Mutations in a helical minibinder directed at ribosomal protein uS10

A methionine projects from a short helix in the small ribosomal subunit protein uS10 of Synechocystis sp., beside a nonpolar patch that extends onto the neighbouring strands. This surface is the target of an 83-residue minibinder. All structures and outcomes here are computed predictions, and no binding has been measured.

Target sequence: MATLQQQKIRIRLKAFDRRLLDTSCDKIVDTANRTNAAAVGPIPLPTKRKIYCVLRSPHVDKDSREHFETRTHRRIIDIYQPSSKTIDALMKLDLPAGVDIEVKL

Starting binder sequence: SEEAKDAAEIATARREEREAKSTAALRHLRIQTKVRIVLWGLLIRMYRNAGERLPLARLQRAYQRYRRMLRRVERELERRRRQ

Predicted complex (target, then binder):
């Protein structure tokens, strides 16, 4: 297998806000298409759930506890055959607050 | 010129840094800067592999400027955490 990261870029996106995540994915896919690279995805990954319990009162009645759930939505986008134009456009892309993005080669 | 384009992009990023007064804004800038550093490094690799020598020094200077910005942002975030 060649060491050519120029053949594929994998972008992982995470956010608590599903709508914001999907909007960011759309921007990335559009950017790849505008620069004649092939975008595959967004591919949904399993949502990470975290449950924690908060006492409503400091003078504890365990029957009055509240449960909160946070959900981290995740997506992967693969961009094939990226050109220097594709990379330039991705660098200029304005990423919204609240979306965590990681680029892997 | 390509060097003027690089300087304009870096000046924009420095303005974003100056304007990032909230801790949430700085965390956002950290993410953006990390992405730019990875992509800039990929661009340098592509030009090096293609044997294009003329843009490499320009690209490497821009890359180092983004790395310095990341260090500044991370230091400021750490300073705020200690407050």
């Amino acid at each position: 297998m060649a060491t050519l990261q120029q053949q594929k870029i994998r972008i992982r996106l995470k956010a608590f806000d599903r709508r914001l995540l999907d909007t960011s994915c759309d921007k990335i896919v559009d950017t790849a298409n505008r620069t004649n690279a092939a975008a595959v995805g967004p591919i949904p990954l399993p949502t990470k759930r975290k449950i924690y319990c908060v006492l409503r009162s400091p003078h504890v009645d365990k029957d009055s506890r509240e449960h909160f759930e946070t959900r981290t939505h995740r997506r992967i986008i693969d961009i094939y055959q990226p050109s220097s134009k594709t990379i330039d456009a991705l660098m200029k892309l304005d990423l919204p607050a609240g979306v965590d993005i990681e680029v892997k080669l | 010129s390509e060097e003027a384009k690089d300087a304009a992009e870096i000046a924009t990023a420095r303005r974003e840094e100056r304007e990032a007064k909230s801790t949430a804004a700085l965390r956002h800038l950290r993410i953006q800067t990390k992405v730019r550093i990875v992509l800039w490094g990929l661009l340098i690799r592509m030009y090096r592999n293609a044997g294009e020598r003329l843009p490499l020094a320009r690209l490497q200077r821009a890359y180092q400027r983004y790395r310095r910005m990341l260090r500044r942002v991370e230091r400021e975030l750490e300073r705020r955490r200690r407050q």

The starting binder meets the target with its second helix. Toward one end, binder His28 hydrogen-bonds to the backbone of target Leu95 and rests against Ala97, while binder Gln32 hydrogen-bonds to target Asp94. Further along, binder Val35, Val38, Leu39, Trp40, Leu42, Leu43 and Met46 cover a surface that includes target Ile87, Leu90, Met91, Ile101 and Val103. Each variant is made from the running best, initially this design.

(1) Given H28F/I31M, the variant is expected to roughly equal the running best in binding the target. Binder Phe28 cannot form the histidine's hydrogen bond to target Leu95 and lies against Pro96 and Ala97. Binder Met31 keeps the isoleucine's contact with target Asp100 and also reaches Ile101. Elsewhere, binder Asp6 gains a hydrogen bond to target His59, and binder Glu9 and Leu42 meet target Pro58 and Leu4, respectively. These additions may simply offset the lost bond. Neither mutation is kept.

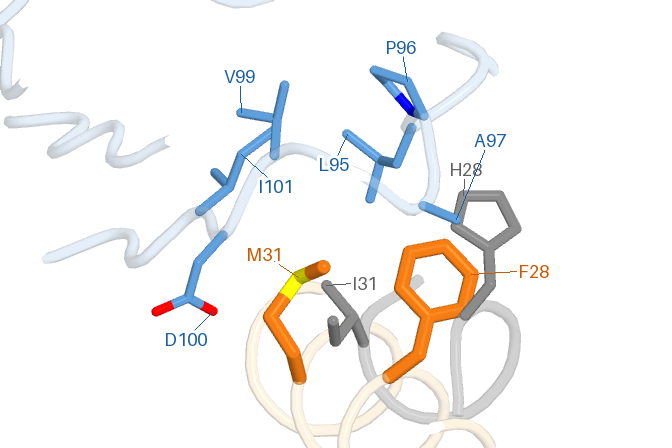
H28F/I31M beside target Leu95, Pro96, Ala97, Asp100 and Ile101, with old side chains in gray, new ones in orange and target residues in blue. In every panel, a dashed line is a polar contact in that particular model; some don't hold up in repeat predictions, and the text doesn't count them.

(2) Incorporating H28F/R45H is predicted to reduce affinity. The binder again gives up the hydrogen-bonding side chain of His28, this time along with Arg45, which only grazes target Leu105. The variant cannot be placed reliably on the target, so its new contacts are unknown and the loss cannot be assigned to either mutation. Both are dropped.

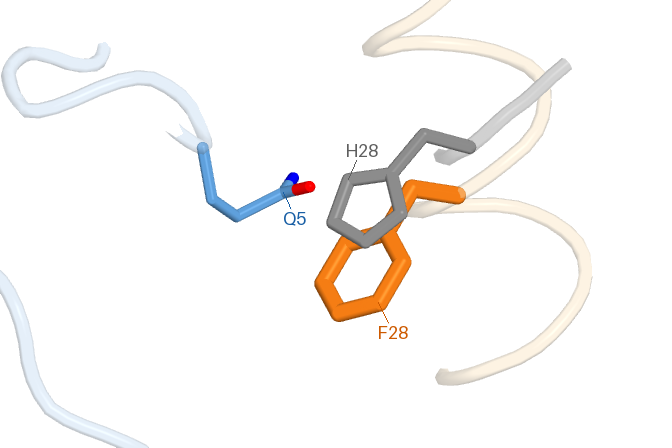
H28F, with the old binder laid onto the new pose and target Gln5 drawn.

(3) The H28S/M46Y mutant should, by prediction, bind the target less avidly than the running best. Serine is probably too short to reach the target Leu95 backbone as binder His28 does. Tyrosine puts a rigid ring where the flexible binder Met46 fits against target Ser83 and Ile87. Either could be costly, but the modelled arrangement is too uncertain to say, and the pair is discarded.

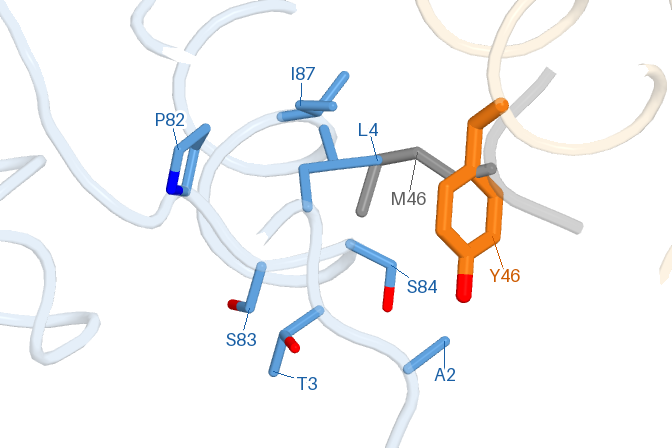
M46Y near target Pro82, Ser83, Ser84 and Ile87, with Ala2 through Leu4 of the target also drawn.

(4) Given L39H, the variant is expected to fall short of the running best in binding the target. Binder Leu39 sits at the centre of the interface, against target Ile87, Leu90 and Met91. No dependable placement emerges for the mutant, but a polar imidazole plausibly suits these nonpolar neighbours less well than leucine does. Leu39 stays.

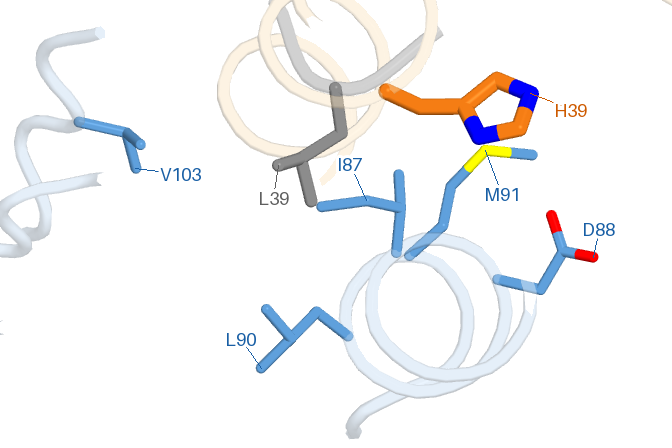
L39H among target Ile87, Asp88, Leu90, Met91 and Val103.

(5) Incorporating I31R lowers the predicted affinity. Binder Ile31 lies against target Asp100, so an arginine might seem well placed to form a salt bridge. The computed complex is too doubtful to support such a pairing or to explain the decline, and the mutation is not retained.

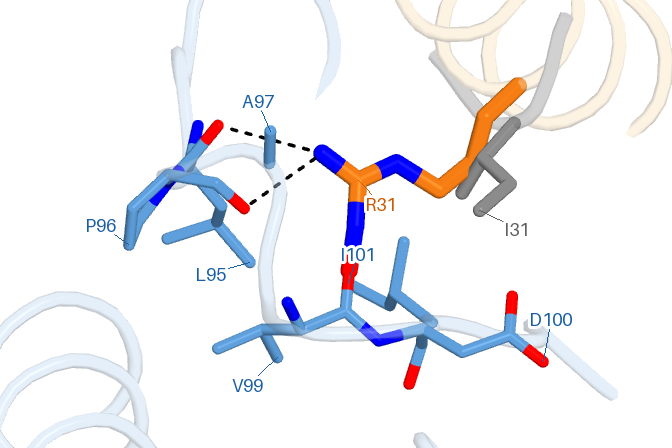
I31R beside target Asp100, Ile101 and nearby loop residues.

(6) The R45N mutant is predicted to bind the target much as the running best does. Binder Arg45 has only a glancing contact with target Leu105, and Asn45 has no consistent partner. The contact between binder Ile31 and target Asp100 also lapses, which suggests that neither interaction contributes much. The running best is unchanged.

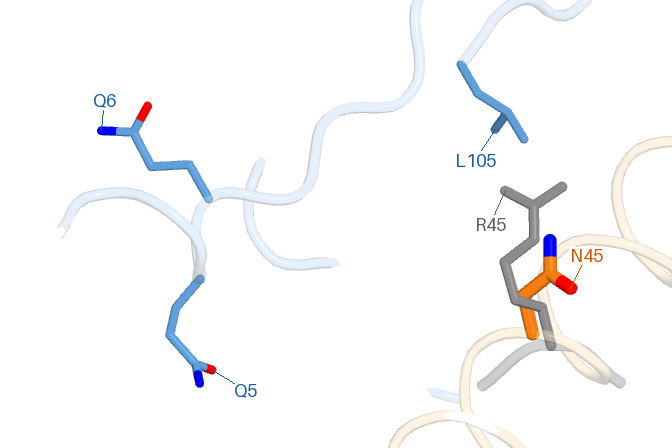
R45N with target Gln5, Gln6 and Leu105.

(7) Given I31R/A57R, the variant is expected to bind about as well as the running best, although its position on the target is uncertain. Arginine again replaces binder Ile31 next to target Asp100, while binder Ala57, in the third helix, has no regular contact to lose. Since I31R alone is unfavourable, A57R may compensate, but no reliable contacts show how. Neither is carried forward.

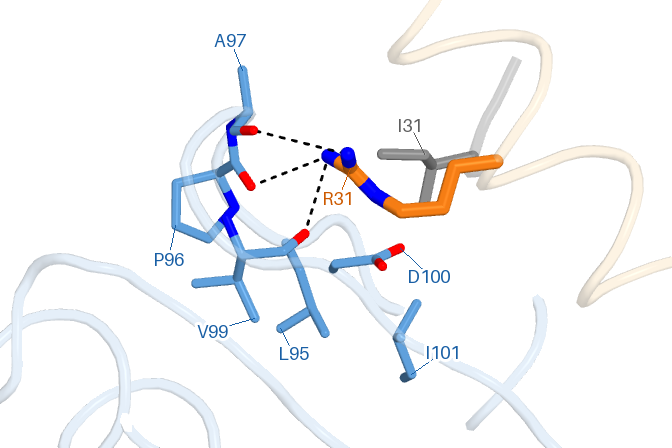
I31R with target Leu95, Pro96, Ala97, Val99, Asp100 and Ile101.

(8) Incorporating L39E/M46L is computed to weaken binding. Glutamate brings a charge to the binder position facing target Ile87, Leu90 and Met91, and a branched leucine replaces binder Met46 beside target Ser83 and Ile87. The resulting geometry is unreliable. The cost of burying a carboxylate is a likely explanation and agrees with L39H, though the effect of M46L is not separated. Both are set aside.

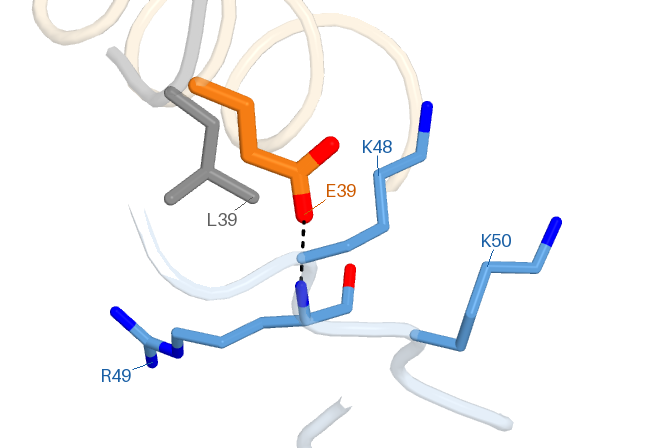
L39E, with the old binder laid onto the new pose and target Lys48, Arg49 and Lys50 drawn.

(9) The W40F mutant is predicted to bind the target more avidly than the running best. Binder Phe40 rests on target Met91, as the tryptophan does, and binder Leu43 now reaches Met91 too. The smaller ring may let the helix settle more closely around the methionine while preserving a favourable contact between an aromatic and a sulfur-containing side chain. W40F enters the running best.

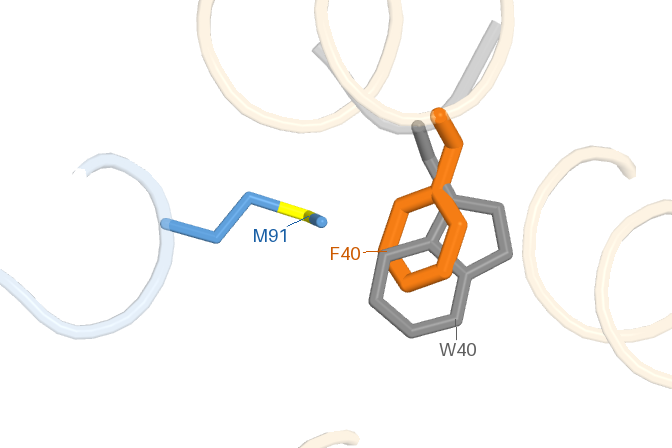
W40F next to target Met91.

(10) Given R36Y/L43H, the variant is expected to fall far short of the running best in binding the target. Binder Arg36 only brushes target Met91, whereas binder Leu43 lies against target Ser84, Ile87 and Met91. A polar ring in place of this leucine could disrupt the nonpolar interface, as inferred at position 39. However, the new contacts are unresolved and R36Y may share the responsibility. Neither mutation is kept.

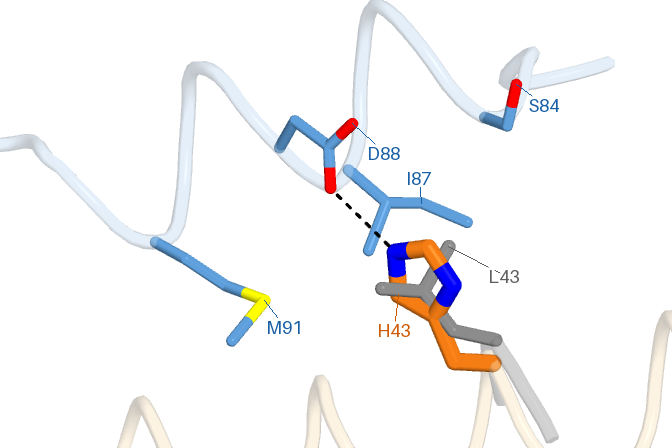
L43H among target Ser84, Ile87, Asp88 and Met91.

(11) Incorporating Y47I sharply reduces the predicted affinity. In the running best, binder Tyr47 lies at the end of the binding face, against target Ala2 and Ser84. Isoleucine is shorter and has neither the ring nor the hydroxyl, and the mutant has no well-defined place on the target. Nonpolar character alone therefore seems insufficient here, and Tyr47 stays.

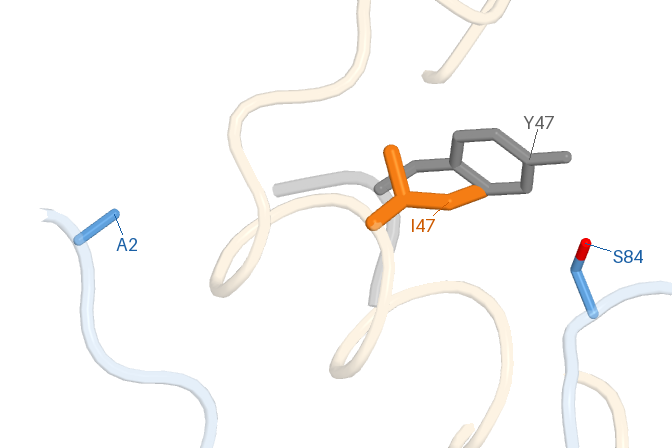
Y47I with target Ala2 and Ser84.

(12) The V35M mutant is expected to bind the target less avidly than the running best. Binder Val35 fits against Ile101 and Val103 on a target strand. The longer methionine may crowd this junction of helix and strand, although the mutant complex is too uncertain to confirm a clash. Val35 is retained.

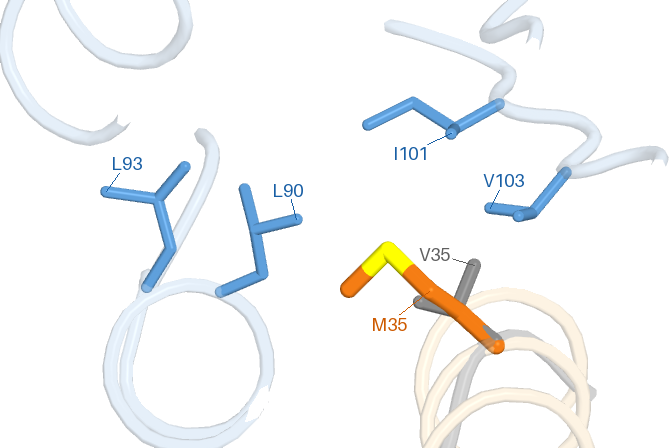
V35M among target Leu90, Leu93, Ile101 and Val103.

(13) Given Q32M, the variant is expected to surpass the running best in binding the target. Binder Gln32, which hydrogen-bonds to target Asp94 in the starting design, only skims Asp94 and Leu95 in the running best. Binder Met32 makes a light contact with target Leu93 instead. Exchanging an underused amide for a nonpolar side chain may suit this edge of the patch, though such faint contacts do not fully explain the gain. Q32M is carried forward with W40F.

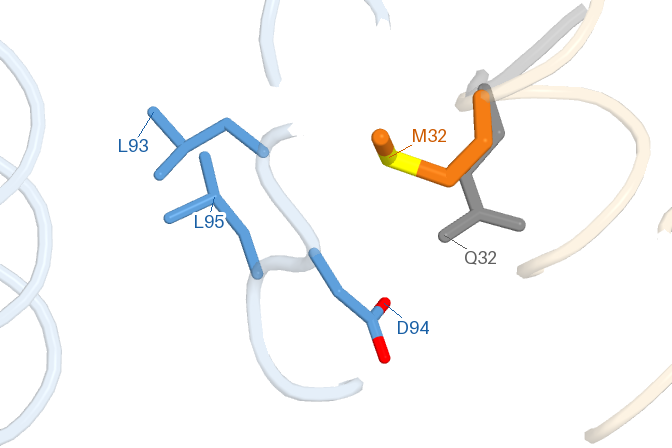
Q32M beside target Leu93, Asp94 and Leu95.

(14) Incorporating T23P/R80Q is predicted to boost affinity. Binder position 23, in the second helix, and position 80, in the third, form no persistent contact with the target before or after mutation, so the contacts do not account for the result. Proline restricts the backbone and might alter how the binding helix is presented, but neither mutation is tested alone. Both are kept.

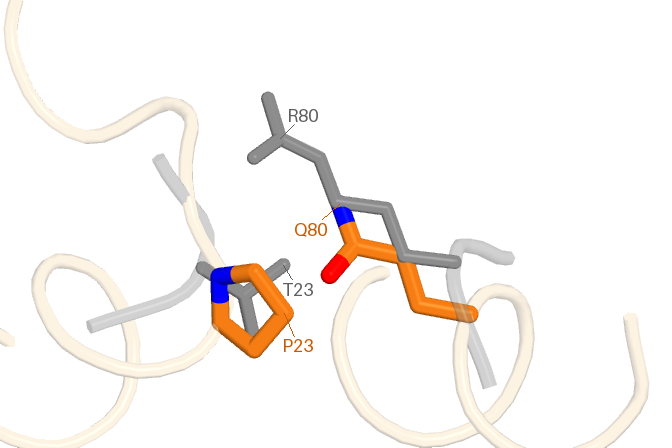
T23P/R80Q on the binder, with no target residue close enough to be drawn.

The best design overall carries T23P/Q32M/W40F/R80Q. It is predicted to bind far better than the starting design, and its interface is modelled with moderate confidence.

Final binder sequence: SEEAKDAAEIATARREEREAKSPAALRHLRIMTKVRIVLFGLLIRMYRNAGERLPLARLQRAYQRYRRMLRRVERELERQRRQ

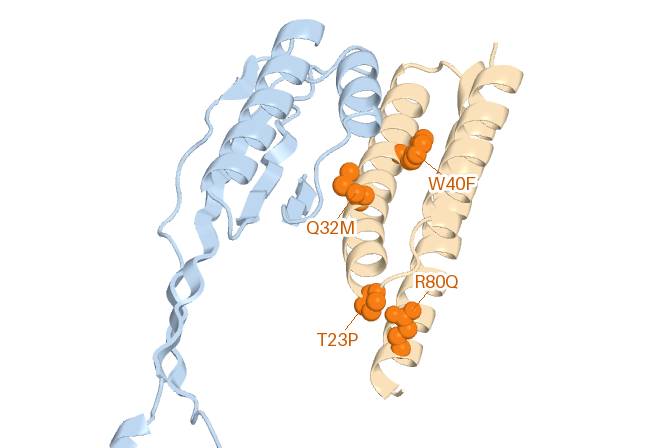
The whole final complex, with the target in pale blue, the binder in pale orange and the side chains of T23P/Q32M/W40F/R80Q as orange spheres.

The predictions favour a binder that lays one largely nonpolar helical face across the target's helix and adjoining strands. At its centre, binder Leu39 and Leu43 supply aliphatic side chains to target Ile87 and Met91, and phenylalanine is preferred to tryptophan at binder position 40, beside that methionine. A compact residue, binder Val35, suits target Ile101 and Val103. Binder Val38 and Leu42 extend this surface to target Leu105, although neither is varied.

Hydrogen-bonding rings flank this core in the final model: binder His28 bonds to the backbone of target Leu95, and binder Tyr47 to target Ser84. Near the edges, the predictions favour methionine over glutamine at binder position 32, are compatible with Ile31 and Met46, and tolerate asparagine at 45. They also favour binder Pro23 and Gln80 as a pair, away from the interface. They disfavour a longer side chain such as methionine at binder position 35, arginine alone at 31 and especially isoleucine at 47. Polar or charged residues are best avoided at position 39, and probably at 43 as well.